The target is the osmotically inducible protein OsmC from Synechococcales, and the binder is a 66-residue minibinder.

Target sequence: MTSRTFQFRLRSSQGGPELTSQSVELERLSEEGDWQPQNPSLSTPPFRLHLIALLLCLHVHLISEARERQIPLQQVLADLSVTVSNSWDLEAVVAAFQLRLDPGASAEARAHASDEAIGAMRQRMQHSPVPRNRPAAVPMTLTIALQN

Starting binder, the first incumbent: DEEEEFLEELKFFRIESPFLAQALVFAILYFKGNGGNNKFSDEEFEKLYKELEKKFKKYKKKLEKQ

Every structure and every binding outcome described here was computed by a model; none was measured.

## Trial 1: L10M + A27G

Predicted affinity for L10M + A27G: a decline from the incumbent. In the starting design, the binder's Leu10, on helix 1, only grazed the target's Pro46, while Ala27, on helix 2, sat against Leu49 and Ala53. The mutant's modelled pose was too uncertain to show new contacts. Glycine may have cost helix 2 some stiffness as well as a small greasy contact, but the two substitutions were not separated. The starting design remained the incumbent.

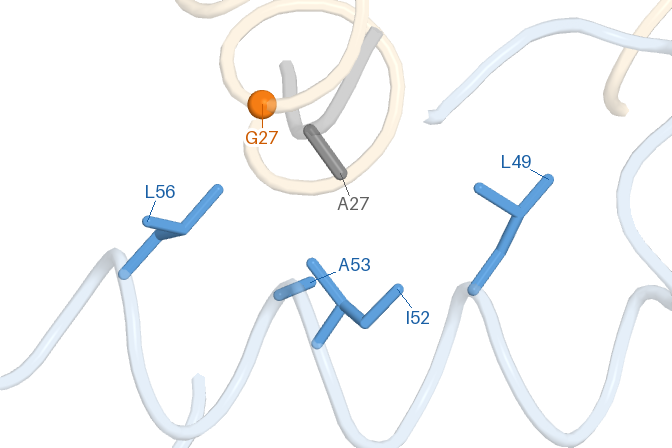
A27G, with the old side chain in gray, the new one in orange and target residues Leu49, Ile52, Ala53 and Leu56 in blue. Each close-up shows one of several predicted models, with close polar atoms joined by dashes; a bond that most other predictions lack is treated as absent in the text.

## Trial 2: E9F

Binding to the target was assessed for the E9F mutant, which was predicted to bind less strongly than the incumbent. Glu9, on helix 1, touched the target's Pro45, Pro46, Phe47 and Trp88, and its side chain hydrogen-bonded to the backbone of Phe47 and Arg48. Phenylalanine can offer greasy contact but not those hydrogen bonds, a likely reason for the decline. The mutant's own pose was unreliable, and it was not carried forward.

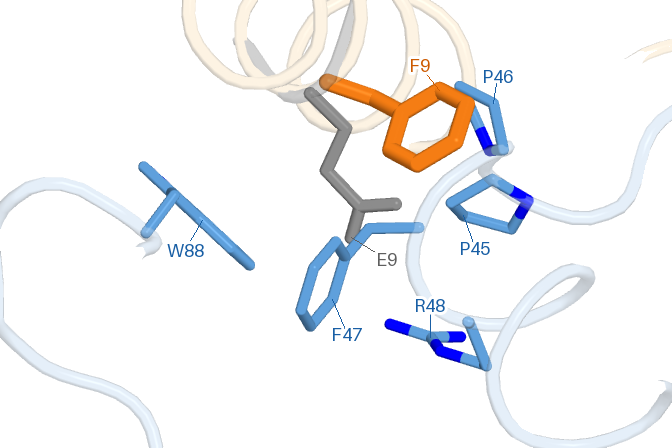
E9F laid onto the earlier design's pose, with target residues Pro45, Pro46, Phe47, Arg48 and Trp88.

## Trial 3: F19N + I28D

Engagement of the target by the F19N + I28D mutant was predicted to wane. Both positions are on helix 2. Phe19 had packed against the target's Pro129, Val130 and Asn133, and Ile28 against Ser41, Leu42 and Leu49. The substitutions put a polar side chain and a charged one where greasy ones had been, which probably suited these surroundings poorly. No dependable pose emerged to divide the blame, and the incumbent stayed.

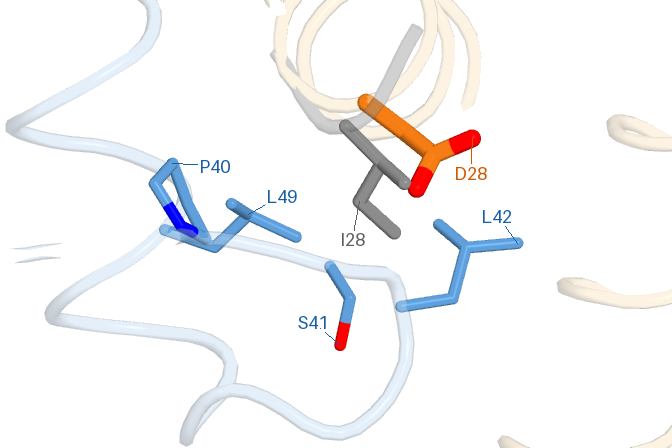
I28D, with target residues Pro40, Ser41, Leu42 and Leu49.

## Trial 4: N34A

N34A was evaluated for its effect on binding to the target, and the predicted call was unfavorable. Asn34 lies in the loop after helix 2, where its backbone hydrogen-bonded to the target's Ser21. Alanine still has a backbone that could make such a bond, so the contacts do not explain the result, and the mutant's pose was too uncertain to help. The starting design was kept.

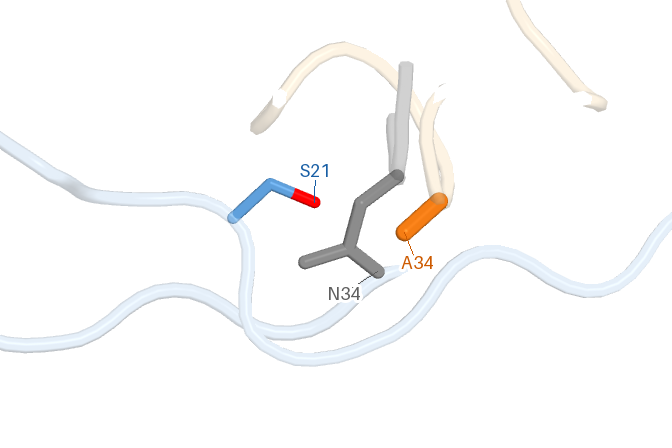
N34A, with target residue Ser21.

## Trial 5: F6W

Predicted affinity for F6W: an improvement over the incumbent. Phe6, near the start of helix 1, had packed against the target's Ser43, Thr44, Pro45 and Pro46. Trp6 kept the contacts with Ser43 and both prolines, and its side chain added hydrogen bonds to the backbone of Leu42 and Thr44. Tryptophan pairs a broad aromatic surface with a polar NH, which plausibly suits this proline-rich loop with its exposed backbone. Elsewhere, the binder's Glu2 gained a hydrogen bond to Ser43, while Lys55 lost its packing on Leu42. F6W was carried forward.

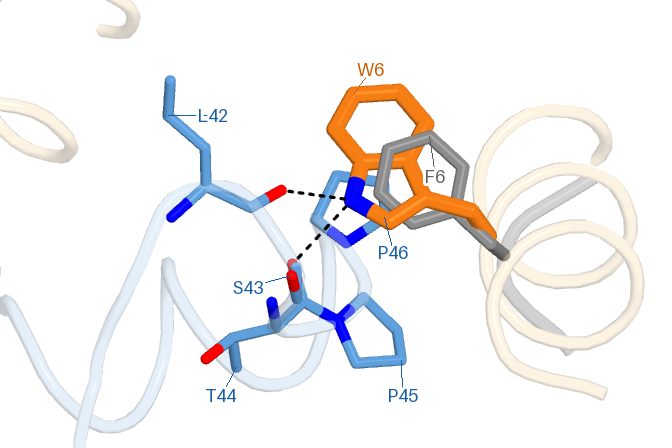
F6W, with target residues Leu42, Ser43, Thr44, Pro45 and Pro46.

## Trial 6: A23S + N34G

Binding to the target was assessed for the A23S + N34G mutant, which was predicted to bind more strongly than the incumbent. On helix 2, Ala23 had only brushed the target's Ala53 and Val130; Ser23 hydrogen-bonded to His50, its hydroxyl supplying polarity that alanine lacks. In the loop, Gly34 kept the backbone hydrogen bond to Ser21 but gave up the side-chain bond to the backbone of Val24. Glu2 also lost its bond to Ser43. The new serine contact may have helped, but the pair was tested only together. Both substitutions were carried forward.

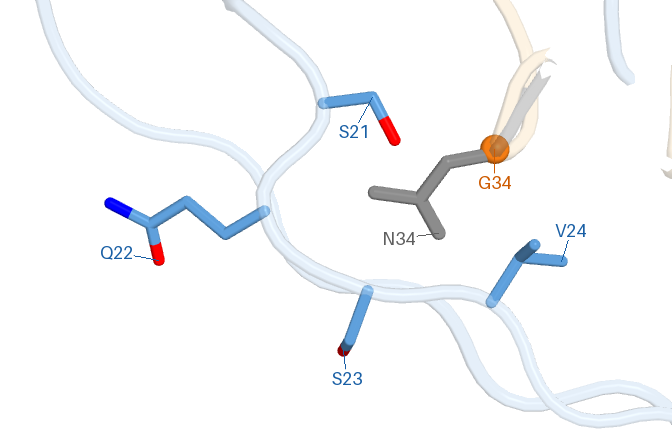
N34G, with target residues Ser21, Gln22, Ser23 and Val24.

## Trial 7: Y30F

Engagement of the target by the Y30F mutant was predicted to wane. Tyr30, on helix 2, had packed against the target's Leu56 and Val60 and hydrogen-bonded to His59. Phe30 touched Val24 and Leu56 instead. Without the hydroxyl, the His59 bond was impossible, which may account for part of the decline. Gly34 also lost its backbone bond to Ser21, and Phe26 its contact with Cys57. Tyr30 was retained.

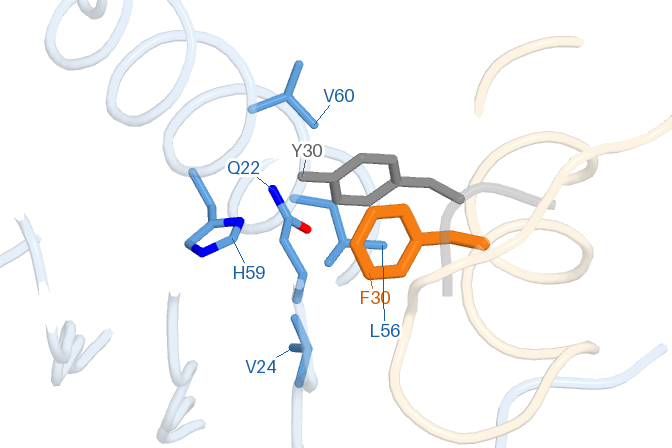
Y30F, with target residues Gln22, Val24, Leu56, His59 and Val60.

## Trial 8: E16V + F26W + F31M

E16V + F26W + F31M was evaluated for its effect on binding to the target, and the predicted call was favorable. On helix 2, Trp26 kept Phe26's contacts with the target's Leu56 and Cys57 and added Val60, while Met31 exchanged Leu26 for Leu56 and held on to Val24 and Pro40. Position 16, in a loop, had no steady target contact before or after. Better greasy packing by the larger tryptophan is a reasonable inference, though no substitution was isolated. The gain came despite lost hydrogen bonds from Ser23 to His50, Tyr30 to His59 and Gly34 to Ser21. All three substitutions were carried forward.

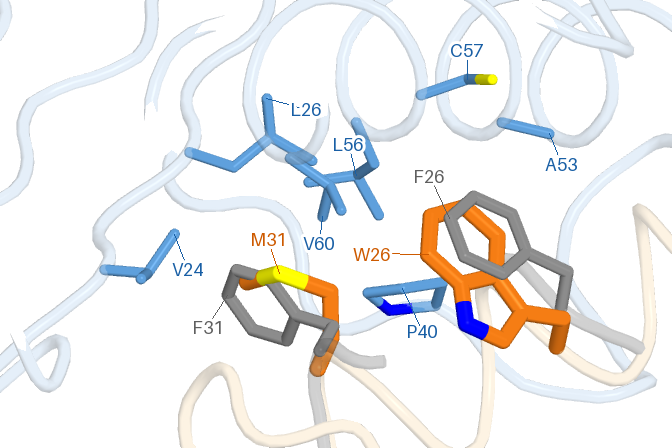
F26W and F31M, with target residues Val24, Leu26, Pro40, Ala53, Leu56, Cys57 and Val60.

## Trial 9: F12I + F13Y

Predicted affinity for F12I + F13Y: a decline from the incumbent. Phe12, on helix 1, had packed against the target's Phe47, His50, Trp88 and Leu90; Ile12 reached only Phe47 and Trp88. Next door, Tyr13 kept Pro46 and Phe47 but lost His50. The smaller, non-aromatic isoleucine probably covered less of this surface, though the tyrosine's share is unknown. Neither substitution was kept.

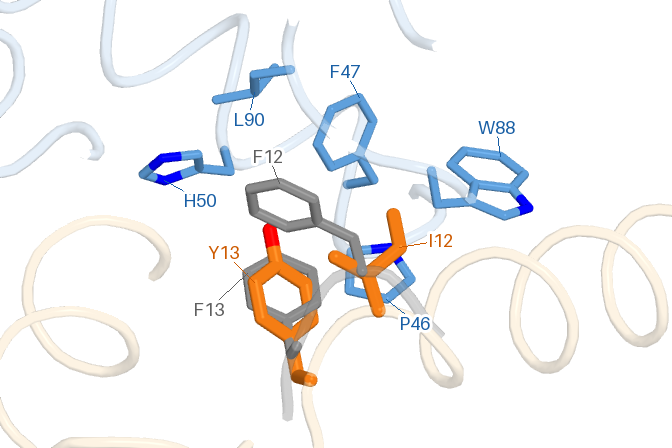
F12I and F13Y, with target residues Pro46, Phe47, His50, Trp88 and Leu90.

## Trial 10: E9G

Binding to the target was assessed for the E9G mutant, which was predicted to bind far less strongly than the incumbent. Glu9 now also formed a salt bridge with the target's Arg48, besides its backbone hydrogen bonds and packing. Gly9 merely skimmed Phe47. With no side chain, glycine could replace none of this, the likeliest reason for the large drop. The binder's Trp6 also lost its hydrogen bonds to Leu42 and Thr44, and a new salt bridge from Glu4 to Arg4 did not compensate. Glu9 stayed.

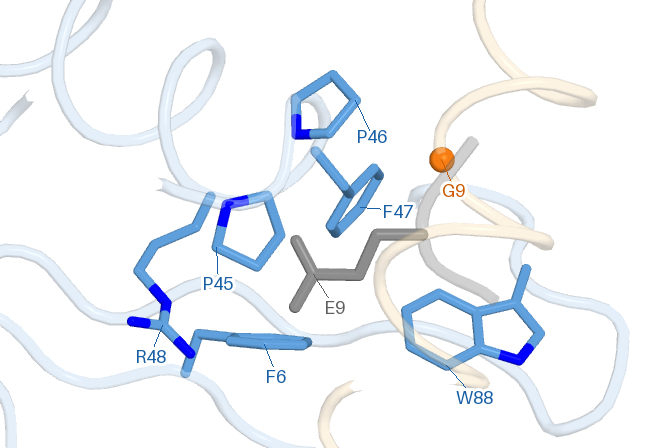
E9G, with target residues Phe6, Pro45, Pro46, Phe47, Arg48 and Trp88.

## Trial 11: E9Q + L24I

Engagement of the target by the E9Q + L24I mutant was predicted to wane. Gln9 preserved the hydrogen bonds to the backbone of the target's Phe47 and Arg48, but, being uncharged, could not form the salt bridge with Arg48. On helix 2, Ile24 kept Leu49 and lost His50. The missing charge may have mattered, but either substitution could be responsible. The incumbent was unchanged.

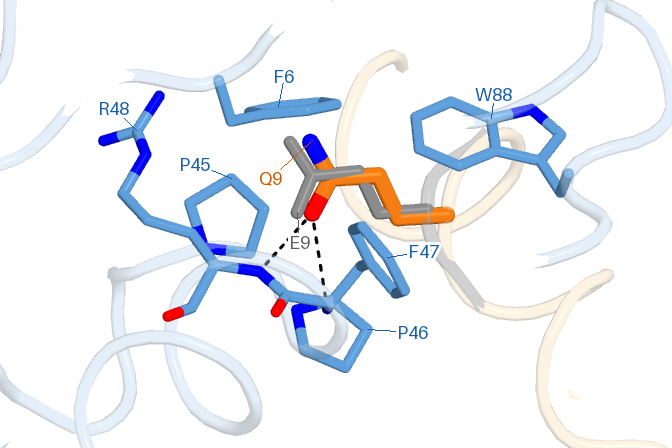
E9Q, with target residues Phe6, Pro45, Pro46, Phe47, Arg48 and Trp88.

## Trial 12: I28T + M31T + E51Q

I28T + M31T + E51Q was evaluated for its effect on binding to the target, and the predicted call was strongly unfavorable. On helix 2, Thr28 kept only Ser41 of a set that had included Pro40, Leu42 and Leu49, and Thr31 lost Val24. On helix 3, Gln51 made weaker contact with Leu42. Two smaller, more polar side chains in a greasy stretch are the likely problem, although the three were never separated. Regained hydrogen bonds from Ser23 to His50 and Tyr30 to His59 did not rescue the mutant, which was dropped.

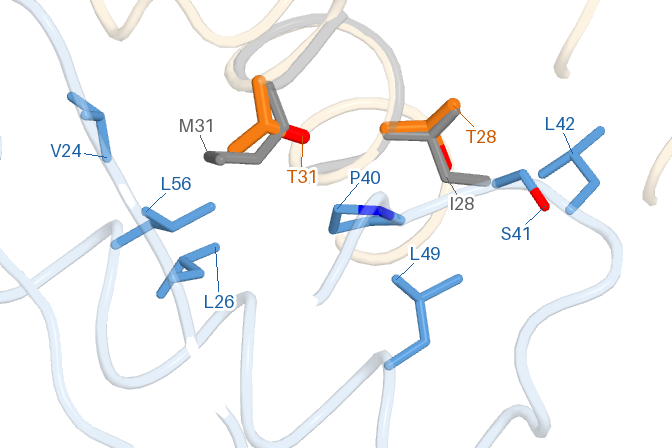
I28T and M31T, with target residues Val24, Leu26, Pro40, Ser41, Leu42, Leu49 and Leu56.

## Trial 13: E9W + L20F + K55P

Predicted affinity for E9W + L20F + K55P: a large decline from the incumbent. Trp9 packed against the target's Pro46, Phe47 and His50 but lost Glu9's hydrogen bonds and salt bridge. Phe20, on helix 2, still met His50. On helix 3, Pro55 could not replace the lysine side chain's hydrogen bond to the backbone of Leu42. Lost polar contacts at positions 9 and 55 probably contributed, in unknown proportion. None of the three was adopted.

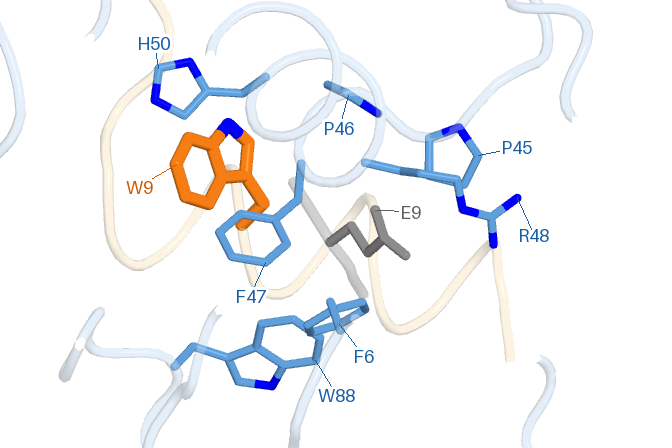
E9W, with target residues Phe6, Pro45, Pro46, Phe47, Arg48, His50 and Trp88.

## Trial 14: Y30R + L52A

Binding to the target was assessed for the Y30R + L52A mutant, which was predicted to bind far less strongly than the incumbent. Tyr30 had packed against the target's Leu56 and Val60; Arg30 hardly met either. On helix 3, Ala52 still touched Leu42, though with a smaller side chain. A charged arginine in place of an aromatic ring beside greasy residues is the more visible change, but the pair was not split. Tyr30 and Leu52 remained.

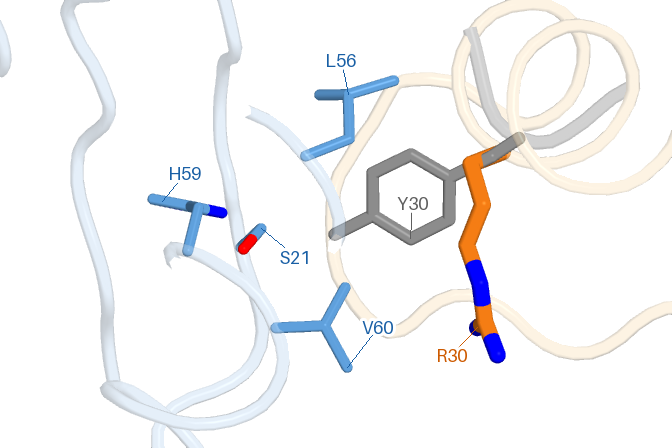
Y30R, with target residues Ser21, Leu56, His59 and Val60.

## Trial 15: L48V

Engagement of the target by the L48V mutant was predicted to wane. Leu48, on helix 3, packed against the target's Leu42, and so did Val48. Valine is slightly smaller and may have filled the space less well, but the listed contacts were identical and do not explain the decline. Leucine was kept.

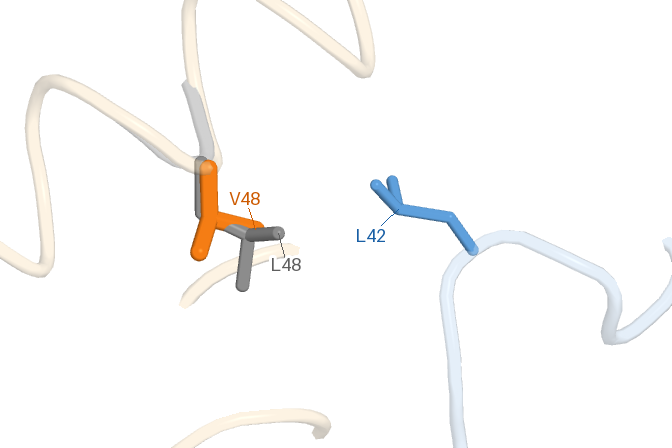
L48V, with target residue Leu42.

## Trial 16: L24M

L24M was evaluated for its effect on binding to the target, and the predicted call was favorable. Met24, on helix 2, kept Leu24's contacts with the target's Leu49 and His50. Around it, Phe13 and Leu20 gained contact with Pro135, Glu8 reached Arg4, and Leu20 let go of His50. Methionine's long, flexible greasy side chain may have allowed a better fit, though its direct contacts do not show one. L24M was carried forward.

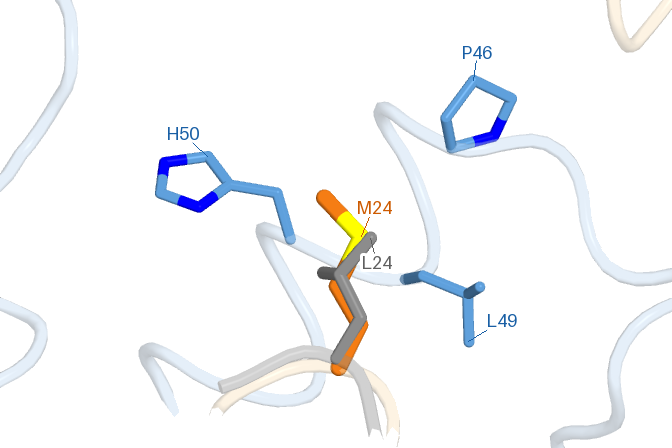
L24M, with target residues Pro46, Leu49 and His50.

## The best design

The mutant from trial 16 was the best overall, combining F6W + E16V + A23S + L24M + F26W + F31M + N34G. It was predicted to bind far more strongly than the starting design.

Final binder sequence: DEEEEWLEELKFFRIVSPFLAQSMVWAILYMKGGGGNNKFSDEEFEKLYKELEKKFKKYKKKLEKQ

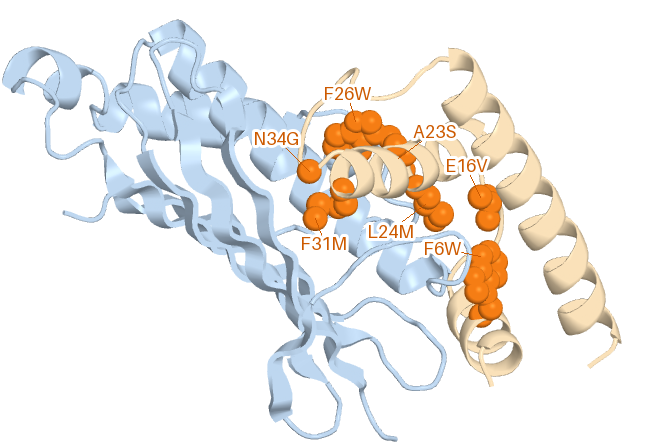
The whole final complex, with the target in pale blue, the binder in pale orange and the side chains that differ from the start as orange spheres.

## What this target wants from a binder

The predictions favor a glutamate at binder position 9, facing the target's Pro45 to Arg48 stretch and Trp88. Phenylalanine and glycine each fared worse there alone, as did glutamine and tryptophan alongside other substitutions. Beside it, they favor tryptophan at position 6, which combines aromatic packing with hydrogen bonds to the loop backbone.

Helix 2 calls for mostly greasy side chains against the target's helices and the Pro40 to Leu42 loop: methionine at 24, isoleucine at 28 and tyrosine at 30, with tryptophan at 26 and methionine at 31 supported only as part of a group. Polar or charged replacements at 28, 30 and 31 accompanied declines, though often in combination. Tyr30's bond to His59 looks useful but not essential, since the design improved in trial 8 without it.

Phenylalanines at 12 and 13 look worth keeping, on the evidence of one joint test. On helix 3, leucine at 48 was preferred to valine against Leu42, and Lys55 is best left alone until proline's effect is isolated. In the loop, glycine at 34 was accepted alongside A23S, whereas alanine was not favored in the original design, for reasons the contacts leave open.